# Nanobody substitutions against a Streptomyces SUKH-4 family immunity protein

The target was a SUKH-4 family immunity protein from Streptomyces, possibly a single domain of it.

Target sequence: MEDEKLQLIELSNVDGWVSGLEGVLFVPGDPVFNVYQPVESVETIAIGSRRMIRFGRTGVFGALLVDLGSENVVQQIQGNPEVSLVNTSISAFNSCLEVLLDRLPLDELEDEDEEDERSGRVAREIESALKEIDPQAYTDDSFWCEVRWSVATGDFTS

Starting nanobody: DVQLVESGGGLVQPGGSLRLSCAASGRTSRIAVIGWFRQAPGKEREFVVAINYPGKTYDAVSLEGRFTISRDNAKNTVYLQINSLRPEDTAVYYCASARRGFFFDVYSPEEYDYWGQGTLVTVSS

Backbone model:
């Protein structure tokens, strides 16, 4: 993949908070095939007693953040005071994104049954790769599980 | 196309319980979300609950947890369990499905692609 196709969202100096955090990957392109969009300005925020860096928006109501203490990548849904785990590290998050980049989007097929079968197969391949990268992060109600099912139902097919 | 058929509606007494079913057929591999809505006479269609394919559920806070959604994937069927029924719950209950899930407003009826015919629940006063 060429360097000009990948962007890093820098997290090392945000609102005067200096860290050794690596950047979060983002690939510009058609938003319908991205699992998140960067915020206009990366910022620190407090969620309970924990300090986090908010770097992205996902879904209709979701924010993506990095917990500065644990270095976990987490999601917070609007109106919910709790966060849920996305990945146990930024490195794992970036690797999961690369799994998607290597396989998506899918081209539409004329035969609907063949298209649906392929979407299911690619979703299972993605699921296996995501579990290998970060098994603690992949649960039935996790961010990546929702992405995997979106692949199966054709959200990443054009 | 996806077809949705609701069943299980009827007349119940206050405080009773009822289980509605929504059977899906057709291109069911494209169903990312199934939701239940209801419409009382003279009112707008109201979100009740929804479940996505991994099993995550979404509730209407105003309904105080009396409405529970579950899914049987083997039968392509989603159930709505309604407990502690009140006269205010009298409505036509609709099942709806959506293809897209990731950037989808689960609470908005305008976002759902396919709708069932509805099943009437009447709670006697």

Residues are numbered sequentially along each chain, not by an antibody scheme. Nothing was measured: all structures and outcomes are computed predictions.

The starting nanobody sat against an acidic, largely helical surface. In CDR1, R27 and R30 formed salt bridges within the target's E112, E115 and D116 patch. In CDR2, Y53 and P54 rested on target W149. CDR3 reached from target G154 and D155 across to V35, G59 and F61. Each variant was built on the running best and compared with it, and all substitutions were in the binder.

## The loops around the target's W149 helix

The S29F and R99K variant, modelled with the target, was seemingly a weaker binder. S29 in CDR1 had hydrogen-bonded to target D116, and R99 in CDR3 to the backbone of target G154. Phenylalanine cannot make the former bond, but with no reliable pose the cause remained uncertain.

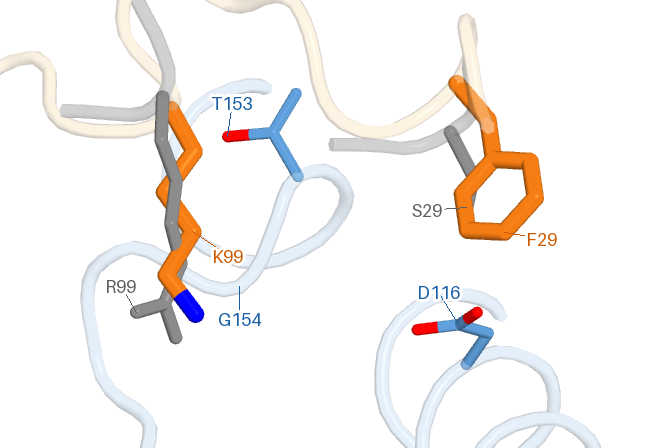
S29F and R99K near target D116, T153 and G154, with old side chains gray, new ones orange and target residues blue. Throughout, dashed lines are the polar contacts of just the one model drawn; the text follows the consensus of the predictions, so the two can differ.

P54F with Y58H, both in CDR2, was expected to leave binding about as it was. F54 lay against target C145, E146 and W149 just as proline had, while H58 gave up only a marginal contact with target E146. Neither was kept.

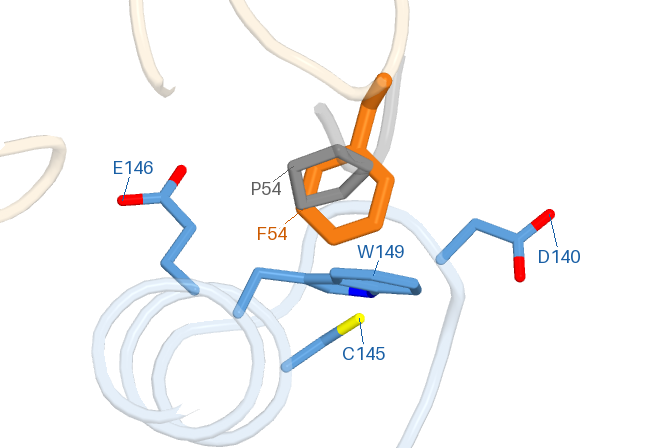
P54F beside target C145, E146 and W149.

As predicted here, G101A with F102N in CDR3 would make binding stronger. G101's backbone had bonded to target D155, whereas A101 packed on target E146 and bonded to S150. N102 gave up phenylalanine's contacts with target V35 and F143 but hydrogen-bonded to S150 through both backbone and side chain. This polar anchoring may have outweighed the lost hydrophobic packing. Both substitutions entered the running best.

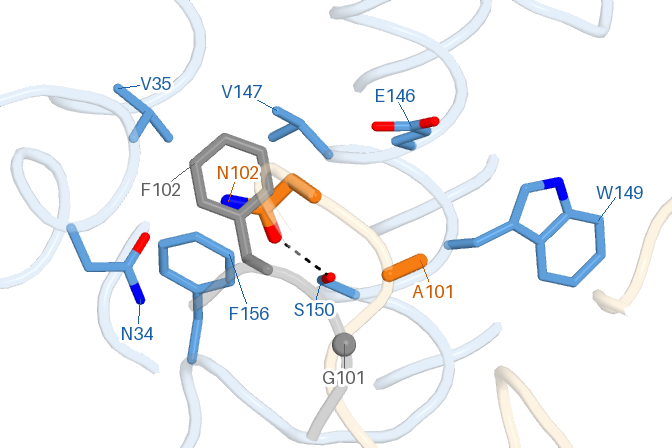
G101A and F102N near target E146, V147 and S150.

A32V in CDR1 with R100V in CDR3 made predicted binding much weaker. A32 had only grazed target T153, and R100 had packed against target D155. Branched valines might crowd this spot, but the model settled on no dependable pose to show it.

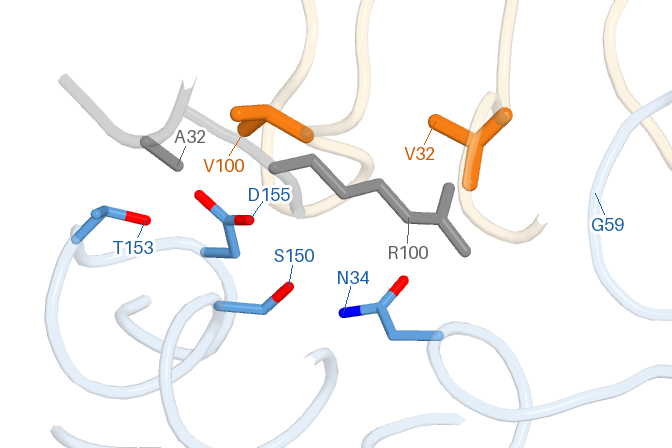
A32V and R100V near target S150, T153 and D155.

With A101V and D105N, the modelled association seemed to deteriorate, and the pose shifted. V101 lost alanine's packing on target E146 and its backbone bond to S150, while N105 no longer packed on target F61. Valine may have fitted poorly against the helix, though either substitution could have been responsible.

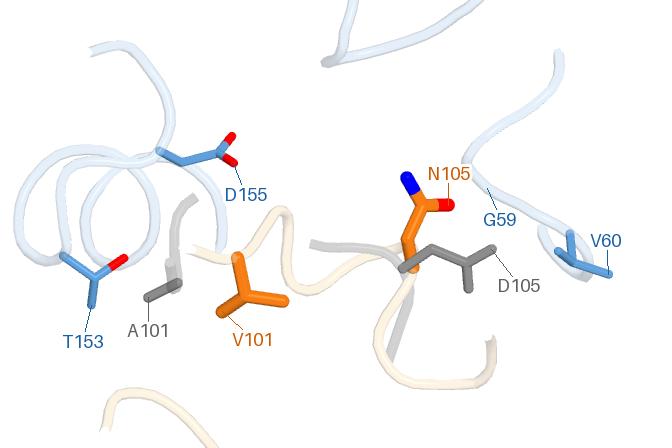
A101V and D105N near target G59, V60, T153 and D155, with the old binder laid onto the new pose.

## CDR3 by the target's T58 strand, and its neighbouring loops

The modelled S29A and F103L variant was seemingly no different as a binder. Position 29 made only glancing contacts before and after. L103 retained target V35 and T58 but not N34 or G59, suggesting that an aromatic ring was dispensable there. The running best stood.

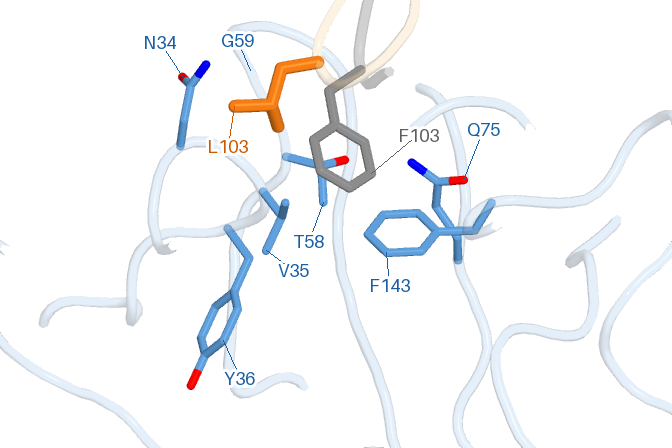
F103L near target N34, V35, T58 and G59.

Y53R with F103P was expected to improve binding, and both were carried forward. R53 lay on target W149 as tyrosine had, adding positive charge near an acidic surface. P103 held target V35 and T58 and may have stiffened CDR3. Binder K56 gained a salt bridge to target E146, but it had also done so in the preceding variant, so that alone did not explain the gain.

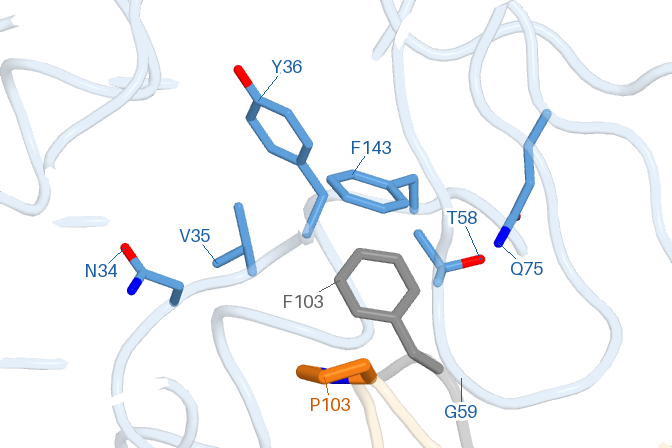
F103P near target V35, T58 and G59.

According to the prediction, K56R with D105S would make binding weaker. In CDR2, K56 had packed on target D141 and paired with E146, both of which R56 only brushed. S105 lost the packing on target F61, and binder N102 came away from target F143, E146 and V147. The blame could not be divided.

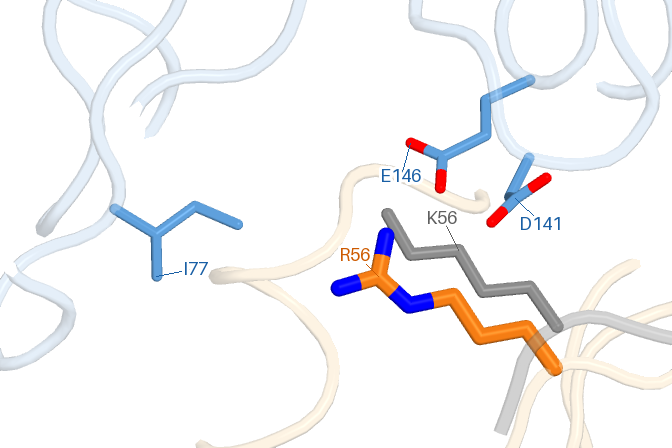
K56R near target I77, D141 and E146.

A32G with R100S made computed binding stronger, and both were kept. G32 stayed marginal to target T153. S100 surrendered arginine's salt bridge to target D155 and its bond to the backbone of target V32, but binder R99 now packed on D155 and bonded to the target's G154 backbone. Smaller residues may have let the loops settle, consistent with the earlier valine result.

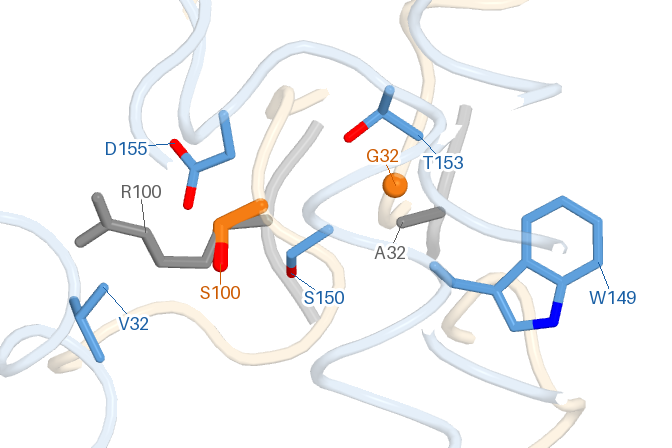
A32G and R100S near target V32, T153 and D155.

With S29Y and F104Y, the predicted association seemed to hold, and neither was adopted. Y29 lost serine's hydrogen bond to target D116. Y104 preserved phenylalanine's packing on target G59 and V60 and its backbone bond with V60, so the added hydroxyl apparently contributed little.

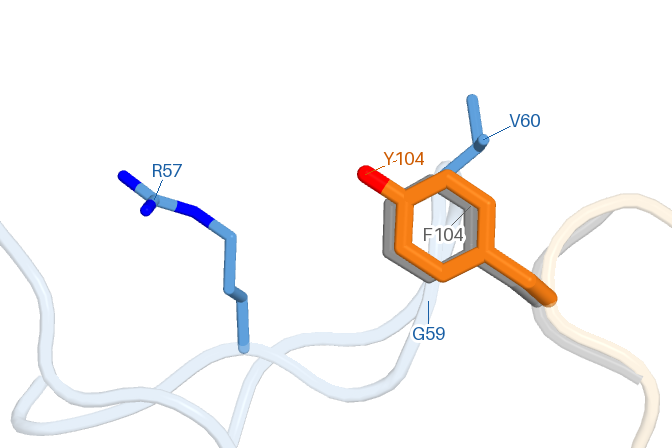
F104Y beside target R57, G59 and V60.

The A101L and D105N variant was, in the model, seemingly a far weaker binder. L101 kept alanine's contacts with target E146, W149 and S150. However, N105 left target V60, and binder F104 lost both its backbone bond to V60 and its packing on target G59. The aspartate may have supported this stretch of CDR3, although leucine's bulk could also have displaced it.

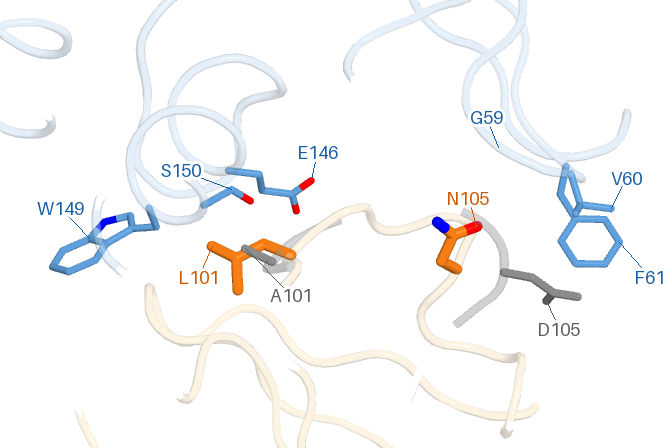
A101L and D105N near target V60, E146, W149 and S150.

## Around target E146, F61 and D155

K56R with A98M was expected to improve binding, and both joined the running best. K56 had by then only skimmed target I77 and E146, whereas R56 packed on I77 and formed a salt bridge with E146. M98 in CDR3, like alanine, made no lasting target contact, so any effect was probably indirect. Given the earlier K56R variant, arginine's value apparently depended on its surroundings.

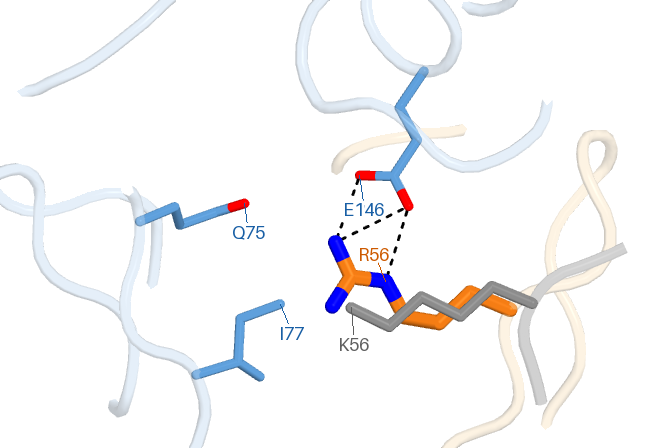
K56R near target Q75, I77 and E146.

On this prediction, G32P with Y107E would make binding much weaker, and the binder adopted a different pose. Y107 in CDR3 had packed on target F61 and hydrogen-bonded to Q78. E107 did neither and brought negative charge to an acidic target. P32 remained peripheral but may have distorted CDR1.

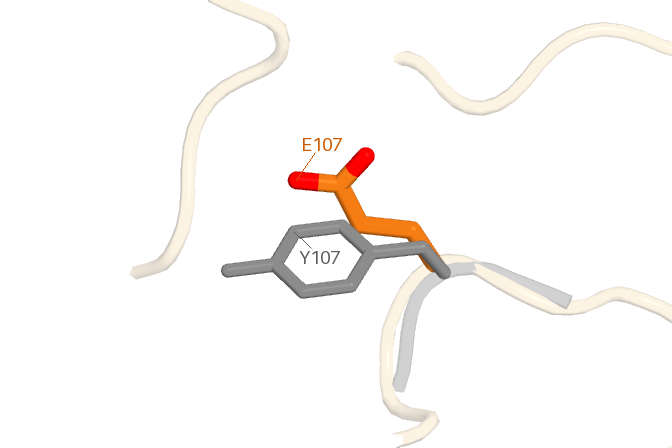
Y107E, with the old binder laid onto the new pose and no target residue close enough to draw.

R56K with A101G made predicted binding much weaker. K56 kept the salt bridge to target E146 but traded target I77 for D141. G101 lost the packing on target W149 and the backbone bond to S150. Since lysine had served in earlier running bests, losing alanine's methyl group was the likelier cause, though it was not tested alone.

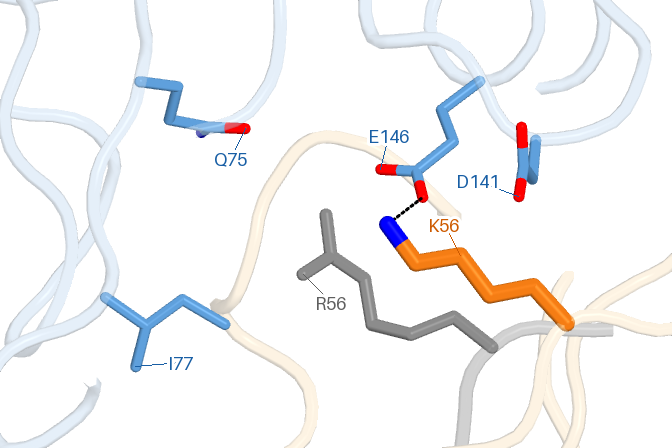
R56K near target I77, D141 and E146.

With R56A and Y107K, the modelled association seemed to deteriorate sharply. A56 was too short to pack on target I77 and had no charge to pair with E146. K107 only grazed target F61 and lost the bond to Q78. Neither charge had replaced tyrosine's contacts, suggesting that this site suited a hydroxyl-bearing ring.

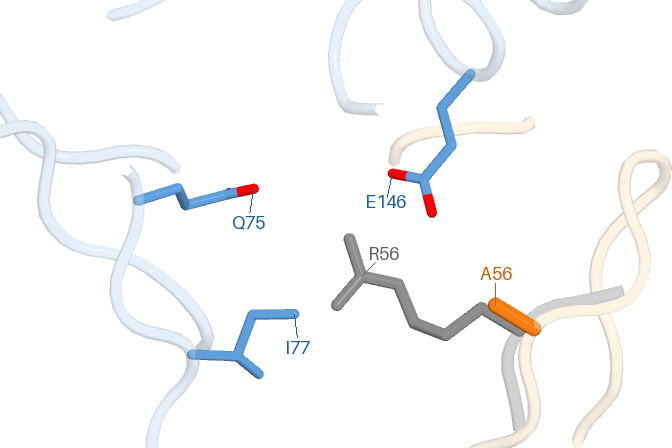
R56A near target Q75, I77 and E146.

The modelled Y58W and R99Y variant was seemingly a weaker binder. W58 lost tyrosine's faint contact with target E146. Y99 retained the backbone bond to target T153, but not arginine's packing along T153, G154 and D155 or its bond to the G154 backbone, which probably mattered more.

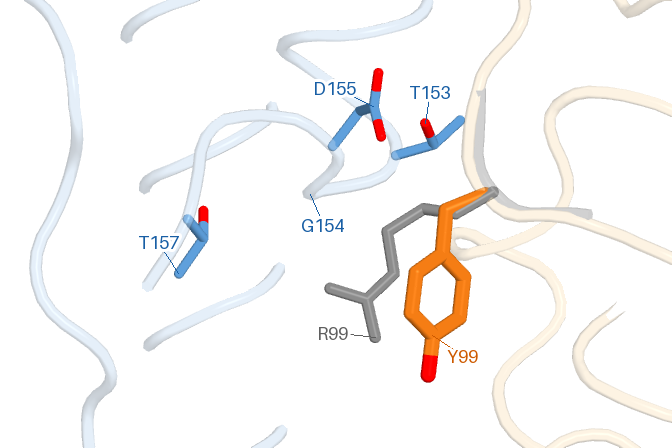
R99Y near target T153, G154 and D155.

## The overall design and what the target favors

The best design carried A32G, Y53R, K56R, A98M, R100S, G101A, F102N and F103P. It was predicted to bind far better than the start, with a confidently modelled interface.

Final nanobody: DVQLVESGGGLVQPGGSLRLSCAASGRTSRIGVIGWFRQAPGKEREFVVAINRPGRTYDAVSLEGRFTISRDNAKNTVYLQINSLRPEDTAVYYCASMRSANPFDVYSPEEYDYWGQGTLVTVSS

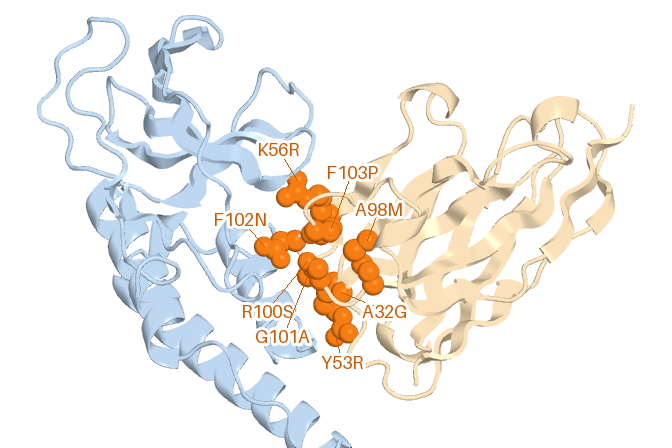
The final complex, with the target pale blue, the binder pale orange and side chains that differ from the start as orange spheres.

Because substitutions came in pairs, single-position preferences are inferences. The predictions favor positive binder residues along the acidic surface: R27 and R30 at the target's E112–D116 patch, R56 at target E146 and I77, and R99 along target T153–D155. Against the target's W149 and S150, they favor packing from binder R53 and P54, alanine at 101 and a hydrogen-bonding asparagine at 102. Small residues suit binder positions 32 and 100. Along target G59–F61, they favor an aromatic residue at 104, aspartate at 105 and tyrosine at 107, with compact proline at 103 nearby.

Binder positions 29, 54 and 58 tolerated some change without predicted gain. The predictions disfavor variants that put valine or proline at 32, valine at 100, or glycine, valine or leucine at 101, as well as those that shorten R56 to alanine, replace R99 or D105, or put a charge at 107.